# Interface mutations in a nanobody modelled against ModC

A protein surface that mixes hydrophobic and charged side chains poses a chemical problem: a binder must bury the former without stranding the latter away from water or a polar partner. The surface examined here was a largely helical site on the ABC transporter domain of ModC, the molybdenum import ATP-binding protein of *Vibrio cholerae* serotype O1. All structures and binding changes came from a model's predictions for each variant, and none was measured.

Target sequence: MSEVILQLQKRLGETQLDVDLRLPAVGICAIFGRSGAGKTSLINLISGLTTPDVGEIHLAGRTLFSSSQGIQLPIEQRKIGYVFQDARLFPHYTVRGNLNYGVTDADPEYFASVTRLLALEPLLVRYPRDLSGGEKQRVAIGRALLSKPDLLLMDEPLASLDMPRKKEVMPFLENLAQHFRLPILYVSHSMQEILRLADHLVVLEQGKVLSAGPIEQVWSSKAMRPWQSFS

Starting nanobody (VHH): QVQLQESGGGLVQPGGSLRLSCAASGSTISGNYIGWYRQAPGKQREPVAISFPNGKEGYAEPVKGRFTISRDNAQNKVYLQMNSLKPEDTAVYYCWLFDKEEFELSWGQGTQVTVSS

Here is the predicted structure of the unmutated complex.
Amino acid sequence: MSEVILQLQKRLGETQLDVDLRLPAVGICAIFGRSGAGKTSLINLISGLTTPDVGEIHLAGRTLFSSSQGIQLPIEQRKIGYVFQDARLFPHYTVRGNLNYGVTDADPEYFASVTRLLALEPLLVRYPRDLSGGEKQRVAIGRALLSKPDLLLMDEPLASLDMPRKKEVMPFLENLAQHFRLPILYVSHSMQEILRLADHLVVLEQGKVLSAGPIEQVWSSKAMRPWQSFS
Amino acid sequence: QVQLQESGGGLVQPGGSLRLSCAASGSTISGNYIGWYRQAPGKQREPVAISFPNGKEGYAEPVKGRFTISRDNAQNKVYLQMNSLKPEDTAVYYCWLFDKEEFELSWGQGTQVTVSS
């Protein structure tokens, strides 16, 4: 299994994003930091929504971007699933319609696997307006998985949910990376989510990596100090 | 209601040792995350050590090689053995527990450790 390799620089106004990371090929890697640290900018660069000034992005043995080789894959060729904070479901499609959006090659066995894992089977005929926030997020995750990605990007996927809804979704997230054998980059500012979900942790501040590594190593690092005061 | 009670703090000379204890009730330490933080006067609270459910341990750089976290699941206690103590280790030490099924983080009251010559 190939690592996820991120070596890139990007000017963000007065701040410089400057990242040199080598992340596990399977598992949840949390990207953690304050608002404005560059978290969303980083996952936008990986997805191809924006372009690095210089560097390399490698995923699953493929080069997505290389300034030295002149490579920049279009978004549709990157094989990246992106889960947004607000789910962004199409309101006029059923759950089934949303799950199949953009699927070109039907795979009924894989569809059944995804819907079973995410407990979506009873929801398939419903529309987004009939869903709880937690149900909407499970549908969004399912839609991303059904594109058969090499990487999932999740941008604060639980941030708009109250605690009961977070508890509903968390068991589904815990098992995704291992069940589907893929890396997940999970953007969050919640310590409790990080502790429950992450195998690997990256702490960003003002575009720089303060610490990165296995969760047990980074959790006790100086970089985590400001984030571990709860009340 | 989860409750965490620290003990074992005190005054010690540089180079000395202390063993902190944290007794948990209302939740089991087995299968959960448990650890230690400290807060020196005028400073932010900082991590010291963590014990993960899978048996892995994490230590802050200033304490690596000097401090050891351990568990006693039968008594529902966690310990912090602190060796080769330095004046910069002076702080209030807090036990914490994260119950992963309840998604709930709990803190103890803290115990004072003072290292002075």
């Amino acid at each position: 299994m190939s690592e996820v390799i991120l070596q890139l620089q990007k000017r963000l106004g007065e701040t410089q994003l400057d990242v040199d990371l080598r992340l596990p090929a399977v598992g949840i890697c949390a990207i953690f930091g304050r608002s404005g640290a560059g978290k969303t900018s980083l996952i936008n660069l990986i997805s191809g929504l924006t372009t690095p000034d210089v560097g390399e992005i490698h995923l699953a043995g493929r080069t997505l971007f290389s300034s030295s080789q002149g490579i920049q894959l279009p978004i549709e060729q990157r094989k990246i699933g992106y889960v947004f904070q607000d789910a962004r479901l199409f309101p006029h499609y059923t759950v089934r319609g949303n799950l199949n959006y953009g699927v070109t090659d039907a795979d009924p066995e894989y569809f059944a696997s995804v819907t079973r894992l995410l407990a979506l089977e009873p929801l398939l005929v419903r529309y987004p307006r009939d869903l709880s926030g937690g149900e909407k997020q499970r549908v969004a995750i399912g839609r991303a998985l059904l594109s058969k990605p090499d990487l999932l990007l999740m941008d604060e996927p639980l941030a708009s949910l109250d605690m009961p809804r977070k508890k509903e979704v968390m068991p589904f997230l815990e098992n995704l990376a291992q069940h589907f054998r893929l890396p997940i980059l999970y953007v969050s500012h919640s310590m409790q989510e990080i502790l429950r979900l992450a195998d690997h942790l990256v702490v960003l501040e003002q575009g720089k990596v303060l610490s990165a590594g296995p969760i047990e190593q980074v959790w006790s690092s100086k970089a985590m100090r400001p984030w571990q005061s709860f009340s | 209601q989860v409750q965490l009670q620290e003990s074992g703090g005190g005054l010690v000379q540089p180079g000395g040792s202390l063993r902190l204890s944290c007794a948990a009730s209302g939740s089991t330490i087995s299968g959960n995350y448990i650890g230690w933080y400290r807060q020196a006067p005028g400073k932010q609270r900082e991590p010291v050590a963590i014990s993960f459910p899978n048996g892995k341990e994490g230590y802050a750089e200033p304490v690596k090689g000097r401090f050891t976290i351990s568990r006693d699941n039968a008594q529902n206690k966690v310990y912090l053995q602190m060796n080769s103590l330095k004046p910069e280790d002076t702080a209030v030490y807090y036990c914490w527990l994260f119950d992963k099924e309840e998604f709930e983080l709990s803190w103890g009251q803290g115990t004072q450790v003072t290292v002075s010559s």

Residues were numbered sequentially along each chain, without an antibody numbering scheme. All mutations were in the nanobody. Each mutant was built on and compared with the reference, the best design up to that point.

## 1. G58T

G58T made predicted binding stronger. In CDR2, glycine had offered only a backbone hydrogen bond to target S220, whereas threonine hydrogen-bonded to both S220 and the backbone of target E216. The added hydroxyl probably outweighed the loss of packing between nanobody I50 and target W219, and between nanobody F103 and target K167. This mutant became the reference.

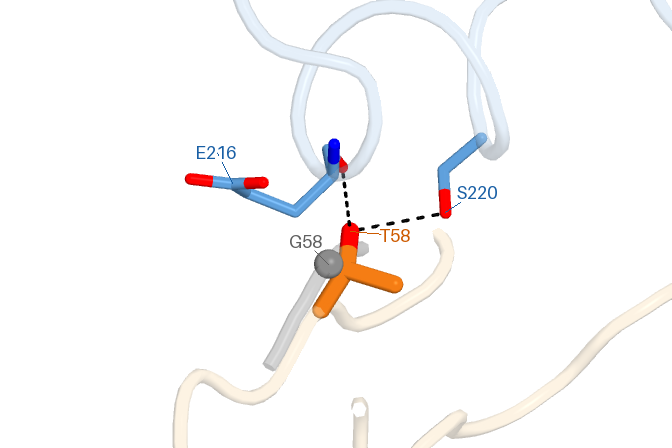
G58T beside target E216 and S220, with the old side chain in gray, the new one in orange and target residues in blue. The close-ups each come from a single predicted structure, whose polar contacts are dashed; the text goes by what most predictions agree on, which may be fewer bonds.

## 2. F98E

After F98E, the nanobody was predicted to hold the target far more loosely than the reference did. The CDR3 phenylalanine had rested against target Q192, L195 and R196, and its replacement left no reliable model of the complex. Although glutamate could in principle pair with arginine, this patch apparently needed the broad nonpolar ring. The mutation was discarded.

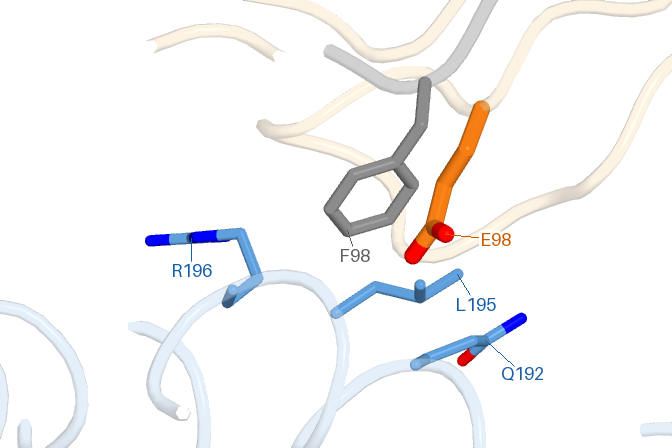
F98E with target Q192, L195 and R196.

## 3. F98R, F103L and L105Y

With F98R, F103L and L105Y, predicted binding moved sharply downward. Besides removing F98, these CDR3 mutations shrank F103, which had covered target M163, M170, Q192, E193 and R196, and enlarged L105 beside target Q192. The model could not place the mutant confidently. Losing the F98 ring was a plausible cause, but was not isolated here. The reference stood.

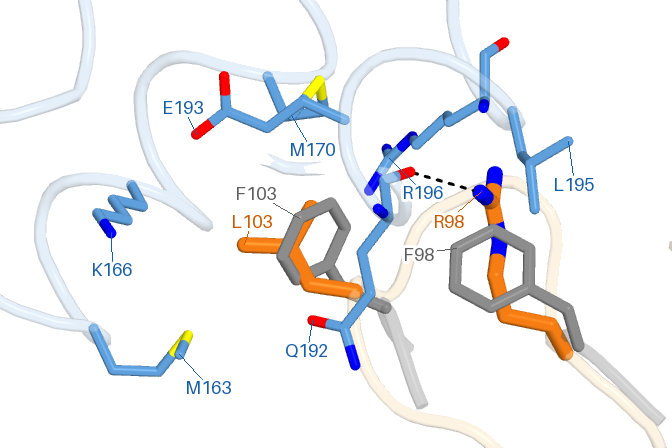
F103L and F98R among target M163, M170, Q192, E193, L195 and R196.

## 4. F52N

With F52N, the nanobody was expected to bind much worse. The CDR2 ring had lain against target I215, E216 and W219, while the small, polar asparagine only grazed E216. Nanobody Y33 and T58 also lost their hydrogen bonds to the target. New contacts, including a hydrogen bond from framework Y37 to target Q228, apparently could not replace the nonpolar packing. F52 was retained.

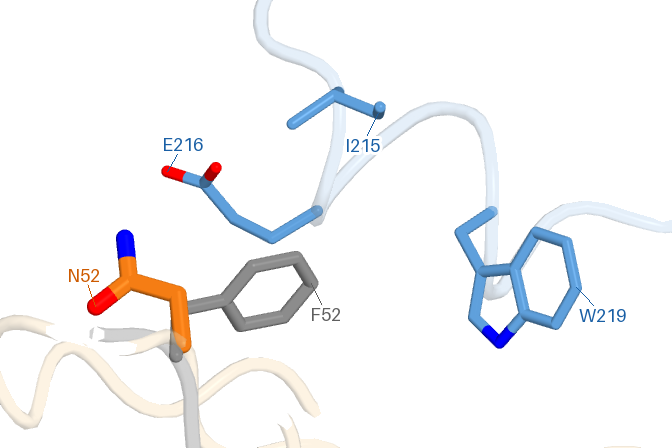
F52N with target I215, E216 and W219.

## 5. Y33G, F52P and L105F

Much weaker binding was computed for Y33G, F52P and L105F, with no dependable bound arrangement. Y33, in CDR1, had packed against target L195 and hydrogen-bonded to its backbone. Removing this ring together with F52 probably stripped cover from the hydrophobic patch, while the effect of a bulkier residue 105 could not be separated. None was kept.

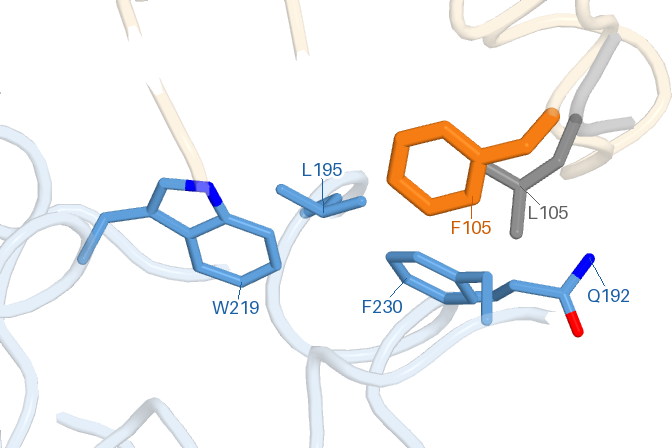
L105F, laid onto the earlier design's pose, with target Q192, L195, W219 and F230.

## 6. Y33H and E102L

Relative to the reference, Y33H and E102L favored complex formation in the model. Histidine kept the packing on target L195 but lacked tyrosine's hydrogen bond. In CDR3, L102 replaced the salt bridge to target K167 with a hydrogen bond from its own backbone. Nanobody F52 also lost target I215, and T58 its bond to the target E216 backbone. These contacts did not explain the gain, and neither mutation could be credited alone. Both entered the reference.

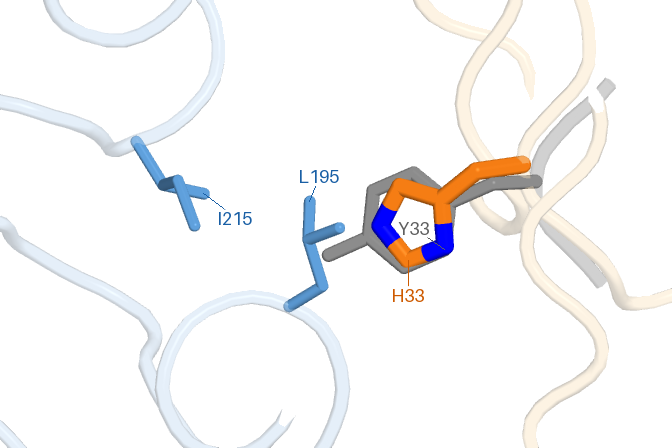
Y33H with target L195 and I215.

## 7. K56R and L105V

K56R and L105V made little difference to predicted binding. In CDR2, arginine added a salt bridge to the existing packing on target E216, but nanobody N54 lost its hydrogen bond to that glutamate. Valine contacted target F230, where leucine had touched Q192. These and other exchanges may have cancelled out, and the reference was unchanged.

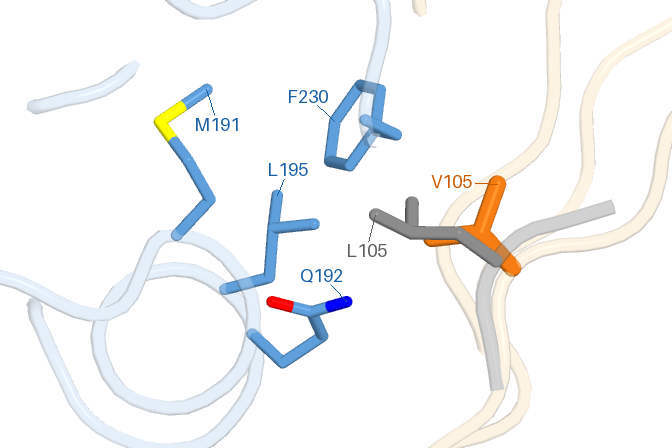
L105V with target M191, Q192, L195 and F230.

## 8. I50G, N54K and F98W

After I50G, N54K and F98W, the predicted hold on the target was far looser, and no convincing complex emerged. In CDR2, I50 had only brushed target W219 and S220, and N54 had hydrogen-bonded to target E216. Tryptophan might have been too large for the F98 site, although either CDR2 mutation could also have been responsible. All were dropped.

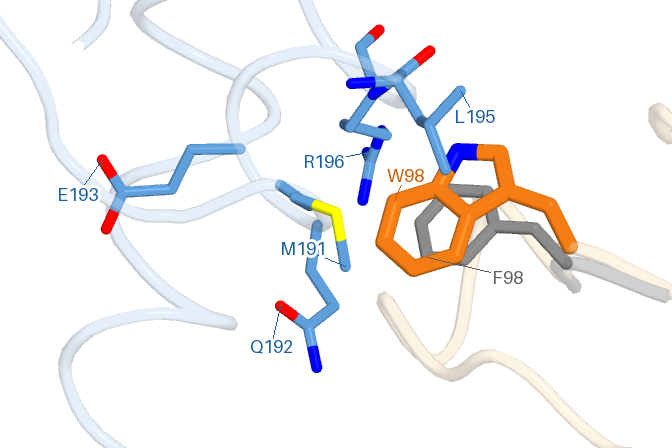
F98W, laid onto the earlier design's pose, with target M191, Q192, E193, L195 and R196.

## 9. I50V and F52Y

For I50V and F52Y, the predicted direction of binding was steeply downward. Both were conservative changes, yet the nanobody could no longer be positioned with confidence. The tyrosine hydroxyl might have been poorly accommodated where F52 met target E216 and W219, or trimming I50 might have removed support for the neighboring ring. The reference was kept.

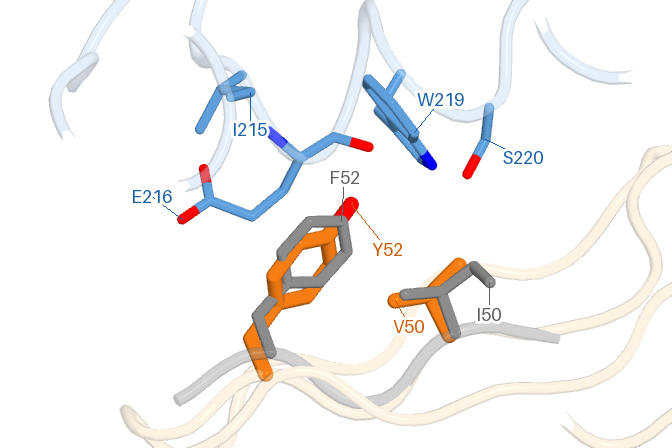
F52Y and I50V, laid onto the earlier design's pose, with target I215, E216, W219 and S220.

## 10. H33Y, K56A and K100L

With H33Y, K56A and K100L, the nanobody was predicted to bind far worse. Y33 regained its hydrogen bond to the target L195 backbone, A56 still touched target E216, and L100 in CDR3 preserved lysine's packing and backbone hydrogen bond to target R196. Framework E46 lost its packing on target R225, but the contacts hardly accounted for so large a decline. Removing both positive charges may have contributed. The mutant was set aside.

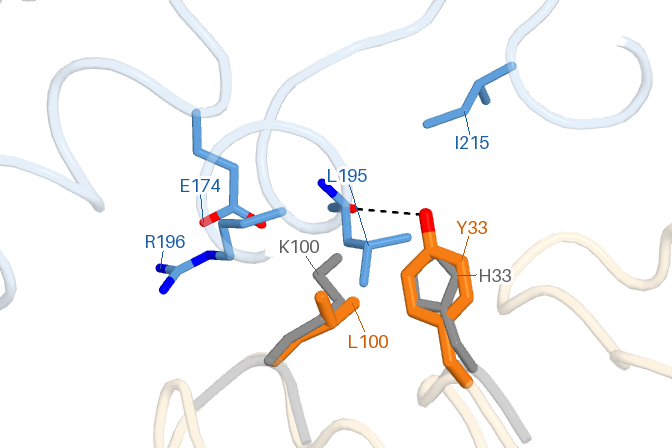
K100L and H33Y with target E174, L195, R196 and I215.

## 11. F52W, L102E and F103M

Tighter binding was computed for F52W, L102E and F103M. Tryptophan extended the packing at position 52 from target E216 and W219 to L195 and I215 as well, as might be expected of a larger ring. E102 restored the salt bridge to target K167, and flexible M103 retained phenylalanine's contacts with target M163, M170, Q192 and E193. Nanobody T58 exchanged its bond to target S220 for one to the E216 backbone. Wider hydrophobic burial was a plausible explanation, though no mutation was tested alone. This mutant became the reference.

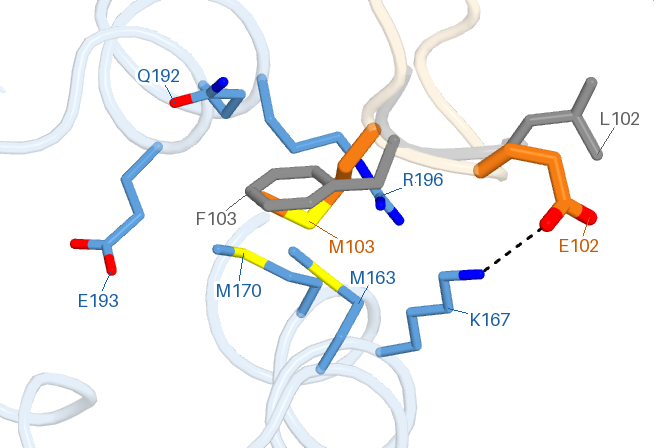
F103M and L102E with target M163, K167, M170, Q192, E193 and R196.

## 12. K100N

Relative to the reference, K100N left modelled complex formation essentially unaffected. Asparagine packed against target R196 and hydrogen-bonded to it through the nanobody backbone, as lysine had. The positive charge therefore seemed dispensable in this background. The mutation was not adopted.

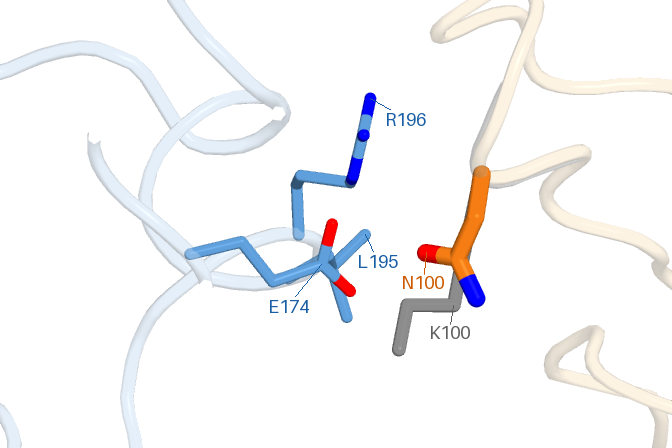
K100N with target E174, L195 and R196.

## 13. E102K and L105M

E102K and L105M left predicted binding about the same. K102 gave up the salt bridge but reached target K167 through a backbone hydrogen bond. M105 added target M191 to its contact with F230, while nanobody I50 lost target W219. Either the salt bridge contributed little or the added packing offset its loss. The reference stood.

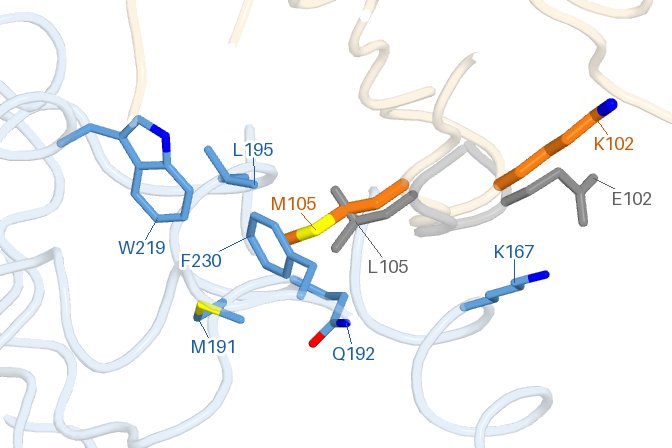
L105M and E102K with target K167, M191, Q192, L195, W219 and F230.

## 14. K100D and E102Q

After K100D and E102Q, the nanobody was predicted to hold the target more loosely than the reference did. D100 kept the contacts with target R196, Q102 reduced the K167 salt bridge to a hydrogen bond, and nanobody K56 gained a salt bridge to target E216. Because position 102 had tolerated other substitutions, the negative charge at 100 was a possible cause, but the contacts did not settle this. Neither mutation was kept.

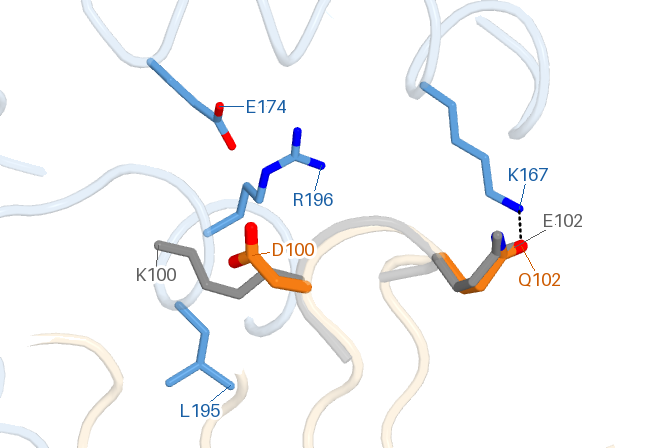
K100D and E102Q with target K167, E174, L195 and R196.

## Final design and preferences of the site

Mutant 11 was the best overall, differing from the start by Y33H, F52W, G58T and F103M. Its interface was modelled with confidence, and its predicted binding was far better than that of the starting nanobody.

Final sequence: QVQLQESGGGLVQPGGSLRLSCAASGSTISGNHIGWYRQAPGKQREPVAISWPNGKETYAEPVKGRFTISRDNAQNKVYLQMNSLKPEDTAVYYCWLFDKEEMELSWGQGTQVTVSS

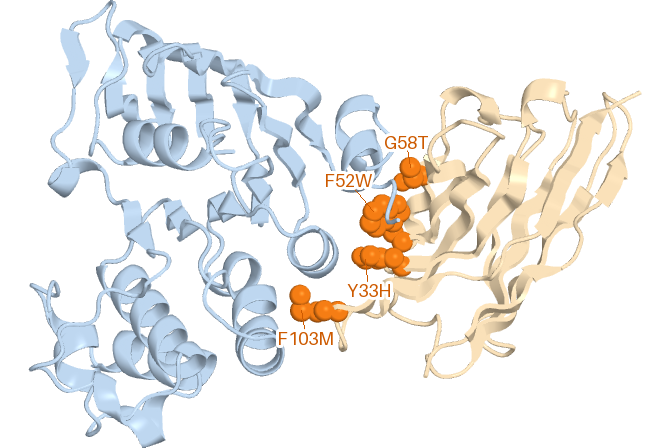
The final complex, with the target in pale blue, the nanobody in pale orange and side chains that differ from the start as orange spheres.

The predictions favored broad nonpolar cover around target L195, I215 and W219, supplied by phenylalanine at nanobody position 98 and a large ring at 52. Tryptophan at 52 and histidine at 33 belonged to the best combination, as did methionine at 103 against target M163 and M170. Threonine at 58, hydrogen-bonding near target E216, was the only improvement shown in isolation. At the margins, position 102 accepted varied side chains and 105 accepted aliphatic ones or methionine, while salt bridges were an unreliable guide to predicted binding.

The clearest changes to avoid were glutamate at 98 and asparagine at 52. Every other replacement of F98, tyrosine or proline at 52, shortening of I50, and leucine or aspartate at 100 also accompanied weaker predicted binding, though only in combination with other mutations.